# Changes to a nanobody against a Celeribacter polymer-forming protein

The target was a polymer-forming protein from Celeribacter: MINLRRVMDEDRVFSESGSYDGLIARDAVVQEGVELRLQGVVGGNLVVKRGALVYLDATVGGAIRNEGGRILPVRVLEAPFLESA

The starting nanobody, numbered sequentially along its chain: QVQLQESGGGLVQAGGSLRLSCAVSGSSFSDYRFGWYRQAPGKQREFVASILSDGSTYYRDSVKGRFTISRDNAKNTVYLQMNSLKPEDTAVYYCNANRFDPYNDYDNEVYWGQGTQVTVSS

Predicted structure:
């Protein structure tokens, strides 16, 4: 029997580091090792894969599921300690 | 804590209209962002619309132009006006409230109502 949950696979997958500001009506997945600044709205779940780093400034209407990455508030990017490196 | 109670669902013919209400009790209403979601049998719950604390709104493309989310701060109530209903809109509709807590790096405050059934007959 083929998996009937195709909707979970196809929402928005971030496979490149960068930033996003907008609406994702379903789930957002941040792939392994991806570094992302995320703003706007995620209508579903936010899934953060192993080694991913998400600076979160988006509304997430569903669950945040951290599968071995890091999720930080955006103000961490503004901290002088991080800039001194 | 926030508690959400939806109402206004029912059976309606295609092309008709319904207005859903979500009564919000508990914490400060103005600090939260609200959304409407829906779930049809055998499917995942899907985003329909949201209204942010500043009043800005977001809609799923399939409902844009037909549905309107609004909030009434005096009544602590969120509404979903649904016009031009289609059989594909048949689902249990859920109210959602959310707030990102700056003191919990991974936690999202999320509250759900119990849902109200909307059935659109052809």
């Amino acid at each position: 029997m083929i998996n009937l949950r195709r909707v979970m696979d196809e929402d928005r997958v971030f496979s490149e580091s960068g930033s996003y500001d907008g609406l994702i009506a379903r789930d957002a997945v941040v792939q392994e090792g991806v570094e992302l600044r995320l703003q706007g709205v995620v209508g579903g779940n936010l899934v953060v894969k192993r080694g991913a780093l998400v600076y979160l400034d988006a509304t997430v209407g569903g669950a945040i599921r951290n599968e071995g990455g890091r999720i930080l508030p955006v103000r961490v990017l503004e901290a002088p300690f991080l800039e001194s490196a | 804590q926030v508690q959400l109670q939806e109402s206004g669902g029912g059976l309606v013919q295609a092309g008709g209209s319904l207005r859903l209400s979500c009564a919000v009790s508990g914490s400060s209403f103005s600090d939260y962002r609200f959304g409407w979601y829906r779930q049809a049998p055998g499917k995942q719950r899907e985003f329909v619309a949201s209204i942010l604390s500043d009043g800005s709104t977001y809609y799923r493309d399939s409902v844009k132009g037909r549905f309107t989310i609004s909030r009434d701060n005096a009544k602590n109530t969120v509404y979903l006006q649904m016009n031009s209903l289609k059989p594909e809109d048949t689902a249990v509709y859920y109210c959602n409230a959310n707030r990102f807590d700056p003191y919990n790096d991974y936690d999202n405050e999320v509250y759900w109502g119990q849902g109200t059934q909307v059935t659109v007959s052809s």

All structures and effects described here came from comparing computed models of the complex, and none was measured.

## Tyr106 to Glu

Changing Tyr106 to Glu in the nanobody's CDR3 was predicted to impair binding. The parent's ring lay against target Ile71, a hydrophobic partner that probably suited a carboxylate poorly. The mutant could not be placed reliably, and the starting design remained the parent.

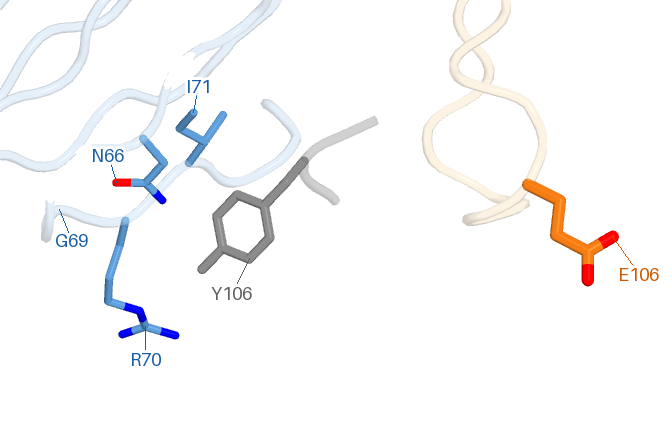
Tyr106 (gray) to Glu (orange), overlaid on the parent's pose, with target Asn66, Arg70 and Ile71 in blue. These views use one predicted model apiece and draw its polar contacts as dashes; the text follows the consensus of the predictions, so the two can differ.

## Asn98 to His

With Asn98 to His in CDR3, computed binding stayed about level. Histidine kept asparagine's contact with target Thr59 and added packing and a backbone hydrogen bond at target Val60, while the pose shifted. The extra contacts brought no clear benefit, and the change was not kept.

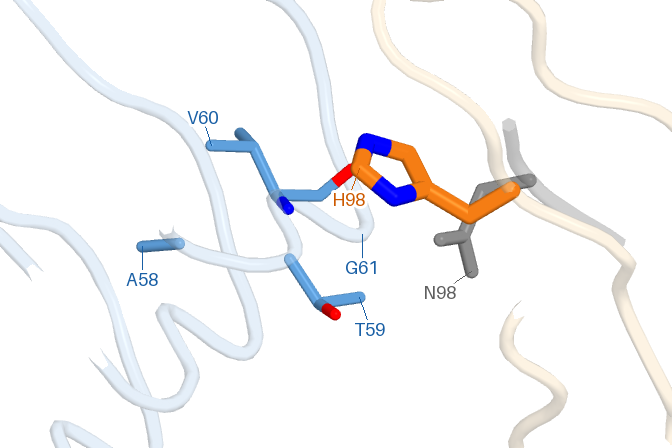
Asn98 to His beside target Ala58, Thr59, Val60 and Gly61.

## Asp105 to Gly

Asp105 to Gly, also in CDR3, left predicted binding essentially unchanged. The aspartate had only grazed target Ile71 and Pro73, and glycine made no lasting contact in a shifted pose. There was apparently little to lose here, and the parent stayed as it was.

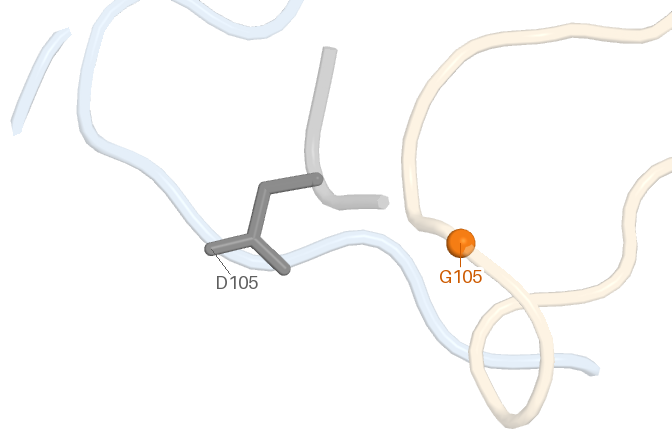
Asp105 to Gly, with the parent overlaid on the mutant's pose and no target residue close enough to show.

## Arg33 to Gln, Tyr58 to Trp and Phe100 to Glu

Together, Arg33 to Gln, Tyr58 to Trp and Phe100 to Glu, one in each CDR, were predicted to destabilize the complex. In the parent, Arg33 brushed target Ala58 and Thr59, Tyr58 rested on target Leu23 and Val41, and Phe100 met target Leu56. The mutant had no dependable pose, and no single change could be blamed.

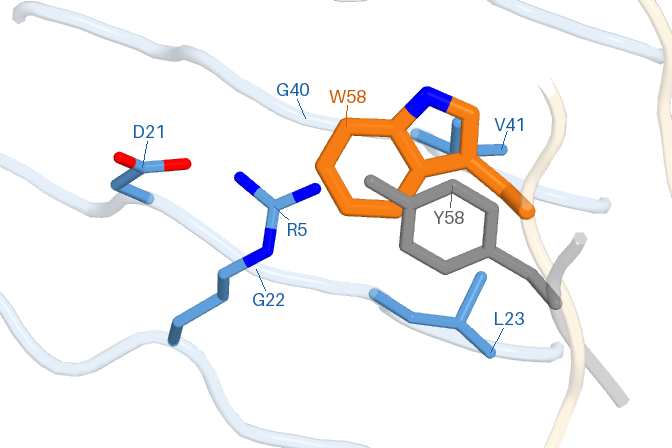
Tyr58 to Trp near target Gly22, Leu23, Gly40 and Val41.

## Tyr58 to Arg

For Tyr58 to Arg alone, computed binding went down sharply. This CDR2 ring had covered target Leu23 and Val41. The mutant's position was uncertain, but a flexible, charged side chain was probably a poor substitute on that hydrophobic patch.

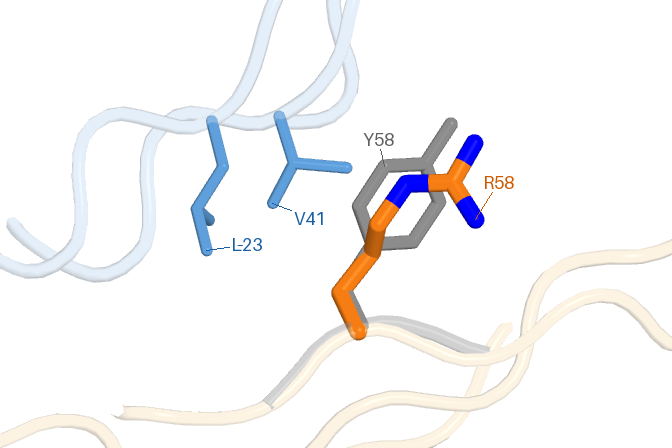
Tyr58 to Arg, overlaid on the parent's pose, with target Leu23 and Val41.

## Asn108 to Gly

Asn108 to Gly in CDR3 was predicted to impair binding severely. Asparagine had hydrogen-bonded to the backbone of target Gly62 and leaned against target Ile64. Glycine has no side chain and makes a loop more flexible, either of which might explain why no convincing pose emerged.

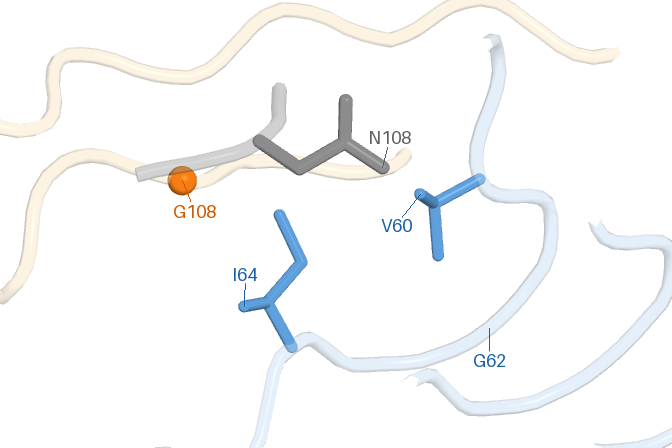
Asn108 to Gly next to target Val60, Gly62 and Ile64.

## Phe100 to Leu

Phe100 to Leu in CDR3 was predicted to improve binding, and this mutant became the parent. Leucine gave up the ring's contact with target Leu56 and only skimmed target Ile64. However, the pose shifted, bringing nanobody Leu52 against target Thr59 and nanobody Val110 against target Gly62. The smaller side chain may have let the rest of the interface settle more closely.

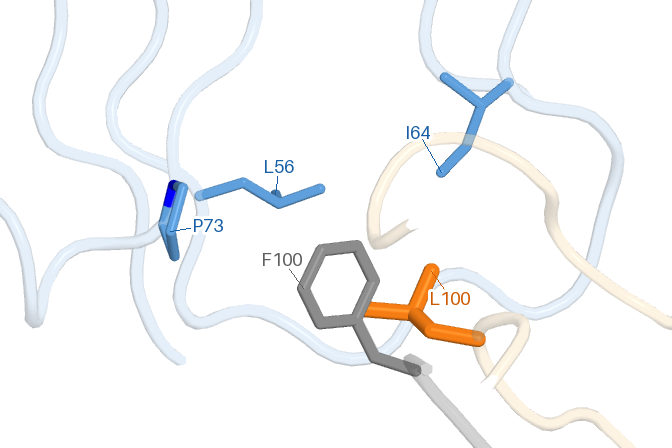
Phe100 to Leu among target Leu56, Ile64 and Pro73.

## Asn108 to Tyr

On the new parent, Asn108 to Tyr was predicted to destabilize the complex greatly. Asparagine had been hydrogen-bonding to the target backbone at both Val60 and Gly62 while touching target Ile64, and the mutant gave no trustworthy pose. Taken with the glycine result, this suggested a need for a compact polar side chain.

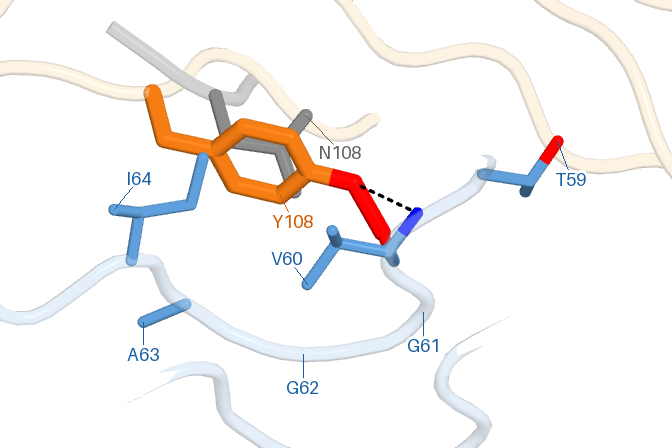
Asn108 to Tyr along the target stretch from Thr59 to Ile64.

## Leu52 to Asn

Leu52 to Asn in CDR2 sent computed binding down. Leucine's packing against target Thr59 gave way to a hydrogen bond with the same residue. Threonine offers both a methyl and a hydroxyl, and bonding to the latter may not have repaid the cost of stripping water from an amide.

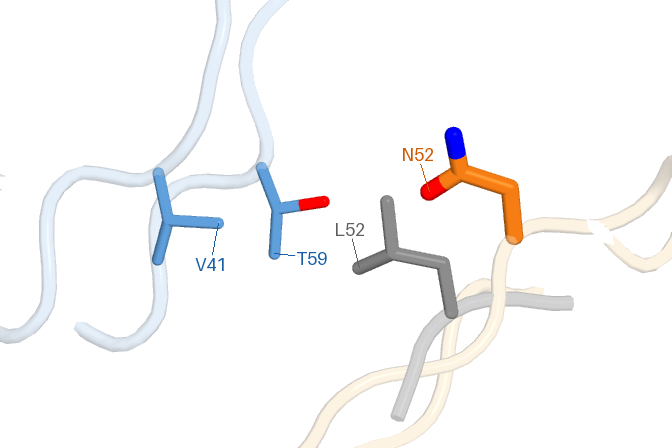
Leu52 to Asn with target Val41 and Thr59.

## Asn96 to Tyr

The Asn96 to Tyr change, at the base of CDR3, was predicted to impair binding heavily. The parent's asparagine hydrogen-bonded to the backbone of target Gly61. A bulky ring probably could not fit so near the target's main chain, although the mutant's pose was too uncertain to show this.

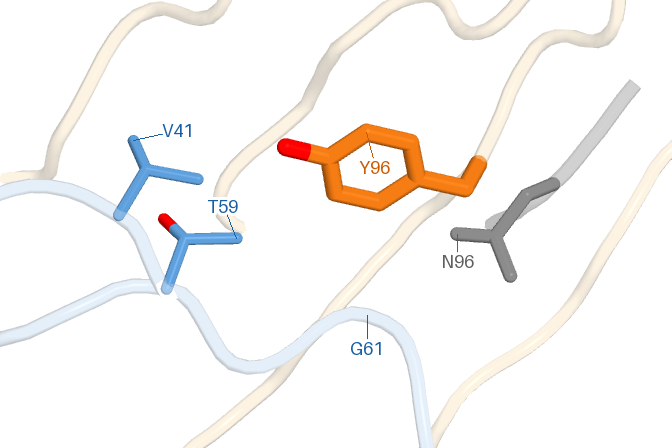
Asn96 to Tyr near target Val41, Thr59 and Gly61.

## Val110 to Thr

After Val110 to Thr in CDR3, computed binding went down. Valine had sat against target Gly62, whereas the similarly shaped but more polar threonine only brushed target Val60 and Gly61. Nanobody Arg33 gained a salt bridge to target Asp57, but nanobody Leu52 left target Thr59 and nanobody Asn96 lost its backbone bond to target Gly61. Those losses apparently counted for more.

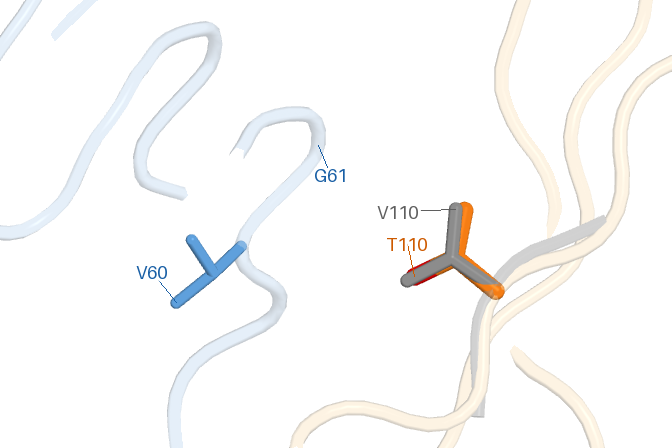
Val110 to Thr by target Val60 and Gly61, with the parent overlaid on the mutant's pose.

## Arg33 to Phe

Arg33 to Phe in CDR1 was predicted to destabilize the complex. Both side chains lay against target Thr59, so the cost seemed to arise elsewhere. Nanobody Leu52 and Val110 lost their respective contacts with target Thr59 and Gly62, perhaps because a rigid ring was harder to accommodate than a flexible chain.

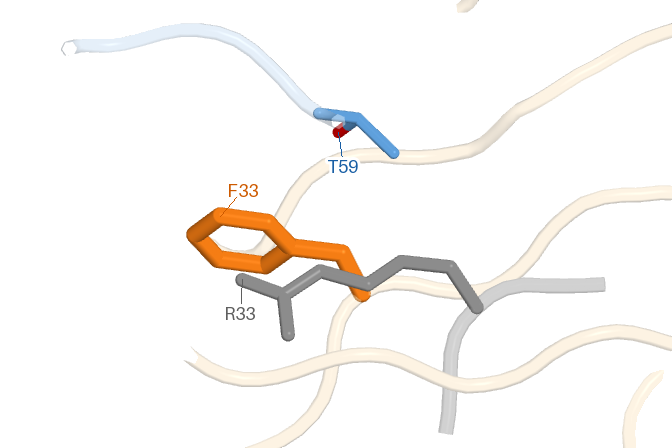
Arg33 to Phe beside target Thr59.

## Ser50 to Asp

With Ser50 to Asp in CDR2, computed binding fell steeply. Serine had scarcely reached target Val41, while aspartate contacted target Val41 and Thr59 and hydrogen-bonded to the latter. Nanobody Arg33 also gained a salt bridge to target Asp57.

Against that, nanobody Tyr37 and Asn96 lost their bonds to the target backbone at Gly43 and Gly61, and nanobody Leu52 lost its packing. These losses and a partly buried charge probably outweighed the gains.

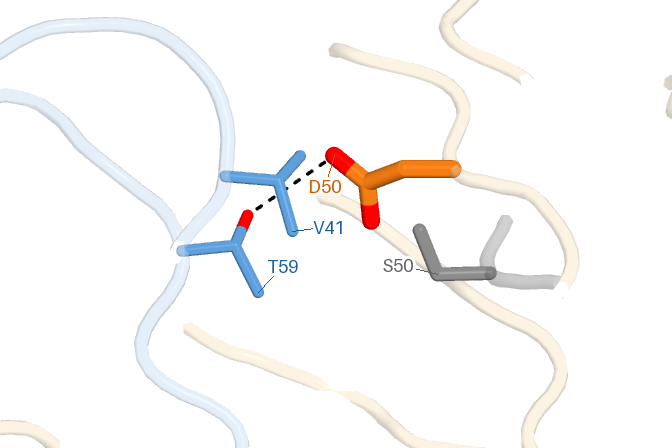
Ser50 to Asp next to target Val41 and Thr59.

## Leu100 to Met, Asp105 to Met and Val110 to Leu

Combining Leu100 to Met, Asp105 to Met and Val110 to Leu in CDR3 was predicted to impair binding. Each side chain touched more than its predecessor: both methionines reached target Leu56, Met105 also met target Pro73, and Leu110 covered target Gly61 and Gly62. Nanobody Gln44 added a hydrogen bond to target Arg26. The contacts did not explain the decline.

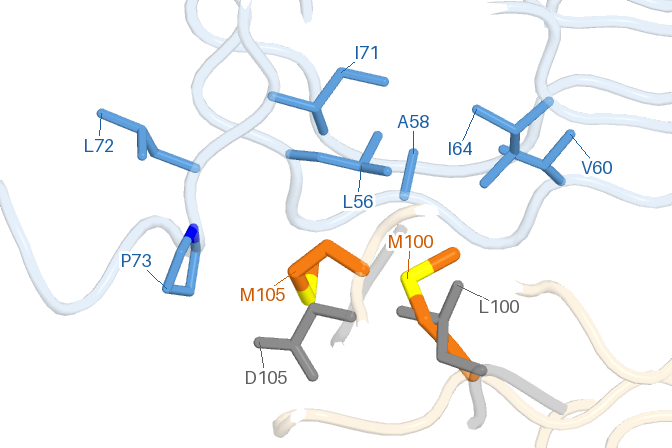
Leu100 to Met and Asp105 to Met near target Leu56, Ile64, Ile71 and Pro73.

## Leu52 to Tyr

Leu52 to Tyr was predicted to destabilize the complex substantially. Tyrosine still lay against target Thr59 and added hydrogen bonds to it and to the backbone of target Gly40. The pose moved, however: nanobody Arg33 switched from target Thr59 to Asp57, and nanobody Tyr37 and Asn96 lost their bonds to the target backbone. Making room for the ring seemed to cost the same two bonds that Ser50 to Asp had.

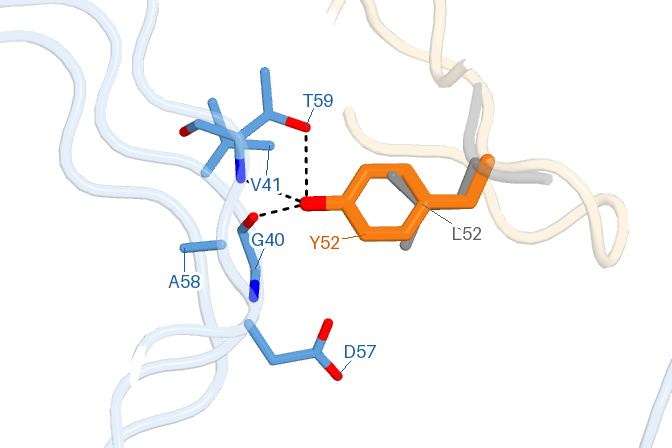
Leu52 to Tyr near target Gly40, Asp57 and Thr59, with the parent overlaid on the mutant's pose.

## Tyr58 to Phe

For Tyr58 to Phe, computed binding went up, and the change joined Leu100 in the parent. The ring kept its contacts with target Gly40 and Val41 and added target Arg5 and Gly22, while nanobody Gln44 gained a hydrogen bond to target Arg26. Dropping the hydroxyl plausibly suited this largely nonpolar patch, in keeping with arginine's poor showing.

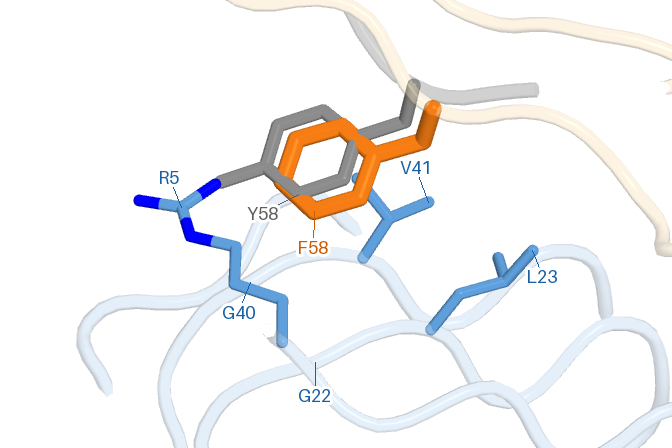
Tyr58 to Phe among target Arg5, Gly22, Leu23, Gly40 and Val41.

## Tyr59 to His, Asn98 to Glu and Asn108 to Ser

Tyr59 to His, Asn98 to Glu and Asn108 to Ser were jointly predicted to impair binding drastically. Nanobody Tyr59 and Asn98 had made only glancing contacts, while Asn108 bonded to the target backbone at Val60 and Gly62. Losing that asparagine was a reasonable suspect, but the changes were not separated and the mutant had no reliable pose.

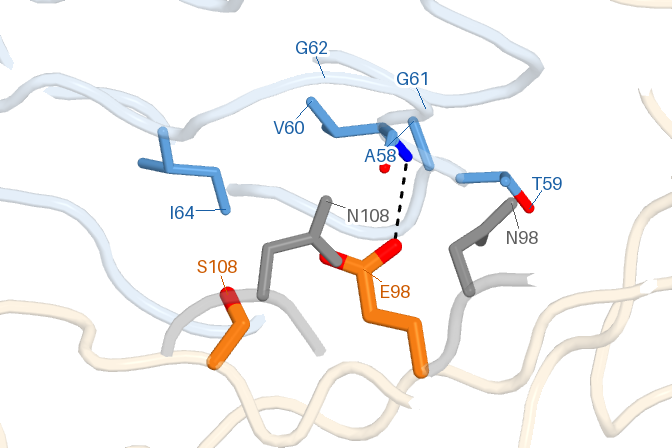
Asn98 to Glu and Asn108 to Ser beside target Thr59, Val60, Gly62 and Ile64.

## Ser56 to Glu, Pro102 to Phe and Val110 to Asn

The combination of Ser56 to Glu, Pro102 to Phe and Val110 to Asn was predicted to stabilize the complex, and all three were carried forward. Neither the serine nor the proline had made steady contact. In CDR3, Phe102 now lay across target Ile71, Leu72 and Pro73, and Asn110 replaced valine's by then faint contacts with hydrogen bonds to the target backbone at Val60 and Gly61. In CDR2, Glu56 sat near target Asp21, a potentially repulsive pairing.

Elsewhere, nanobody Arg33, Phe58 and Asn98 gained contacts, while Gln44, Leu52 and Asn96 lost some. The new ring and amide looked the likeliest contributors, but neither was tried alone.

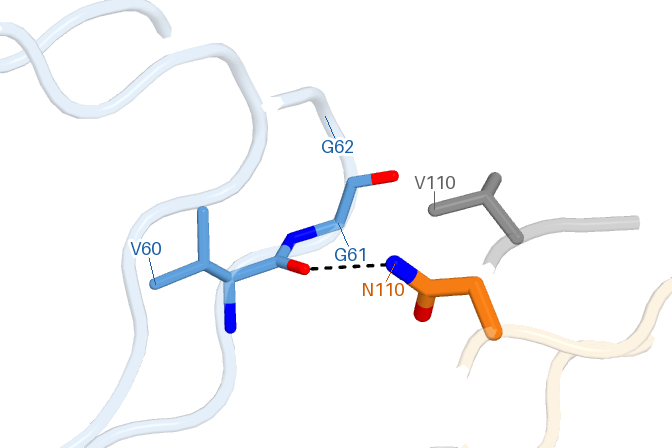
Val110 to Asn with target Val60, Gly61 and Gly62.

## Asn98 to Arg

Asn98 to Arg drove computed binding far down. Arginine kept asparagine's packing against target Thr59 and backbone bond to target Val60, and added a bond to the backbone of target Gly62. Meanwhile, nanobody Asn108 lost both of its bonds to that backbone, and nanobody Phe58 left target Leu23. Histidine had been tolerated earlier, so arginine's longer reach may have put it in competition with Asn108.

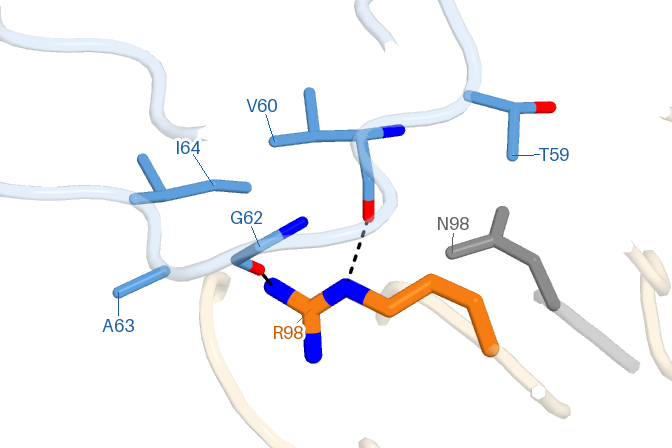
Asn98 to Arg near target Thr59, Val60, Gly62 and Ile64.

## The resulting design and what the target favored

The best design carried Ser56 to Glu, Tyr58 to Phe, Phe100 to Leu, Pro102 to Phe and Val110 to Asn. Its computed binding was far above that of the starting nanobody, and its interface was modelled with confidence.

Its sequence: QVQLQESGGGLVQAGGSLRLSCAVSGSSFSDYRFGWYRQAPGKQREFVASILSDGETFYRDSVKGRFTISRDNAKNTVYLQMNSLKPEDTAVYYCNANRLDFYNDYDNENYWGQGTQVTVSS

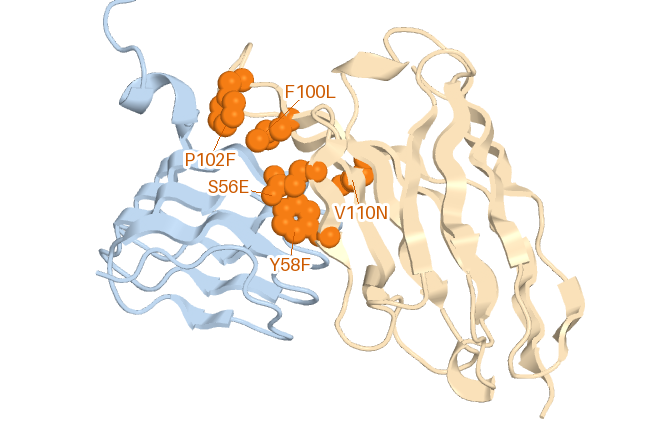
The final complex, with the target pale blue, the nanobody pale orange and side chains that differ from the start as orange spheres.

The predictions favored compact amides along the target's exposed backbone from Val60 to Gly62. Nanobody Asn108 was the clearest case, since every mutant lacking it fared far worse, and Asn98 and Asn110 bonded to the same stretch.

On either side, they favored hydrophobic side chains. Nanobody Phe47 and Phe58 covered target Leu23 and Val41, while nanobody Leu100, Phe102 and Tyr106 covered target Leu56, Ile64 and Ile71 through Pro73. Nanobody Tyr37 bonded to the backbone of target Gly43, and nanobody Arg33 paired with target Asp57.

The models argued against charge at nanobody positions 50, 58 and 106, against tyrosine at 96 or 108, against arginine at 98, and against trading Leu52 for asparagine or tyrosine. Extra contacts alone were a poor guide, because several mutants gained hydrogen bonds, displaced existing ones and lost predicted binding.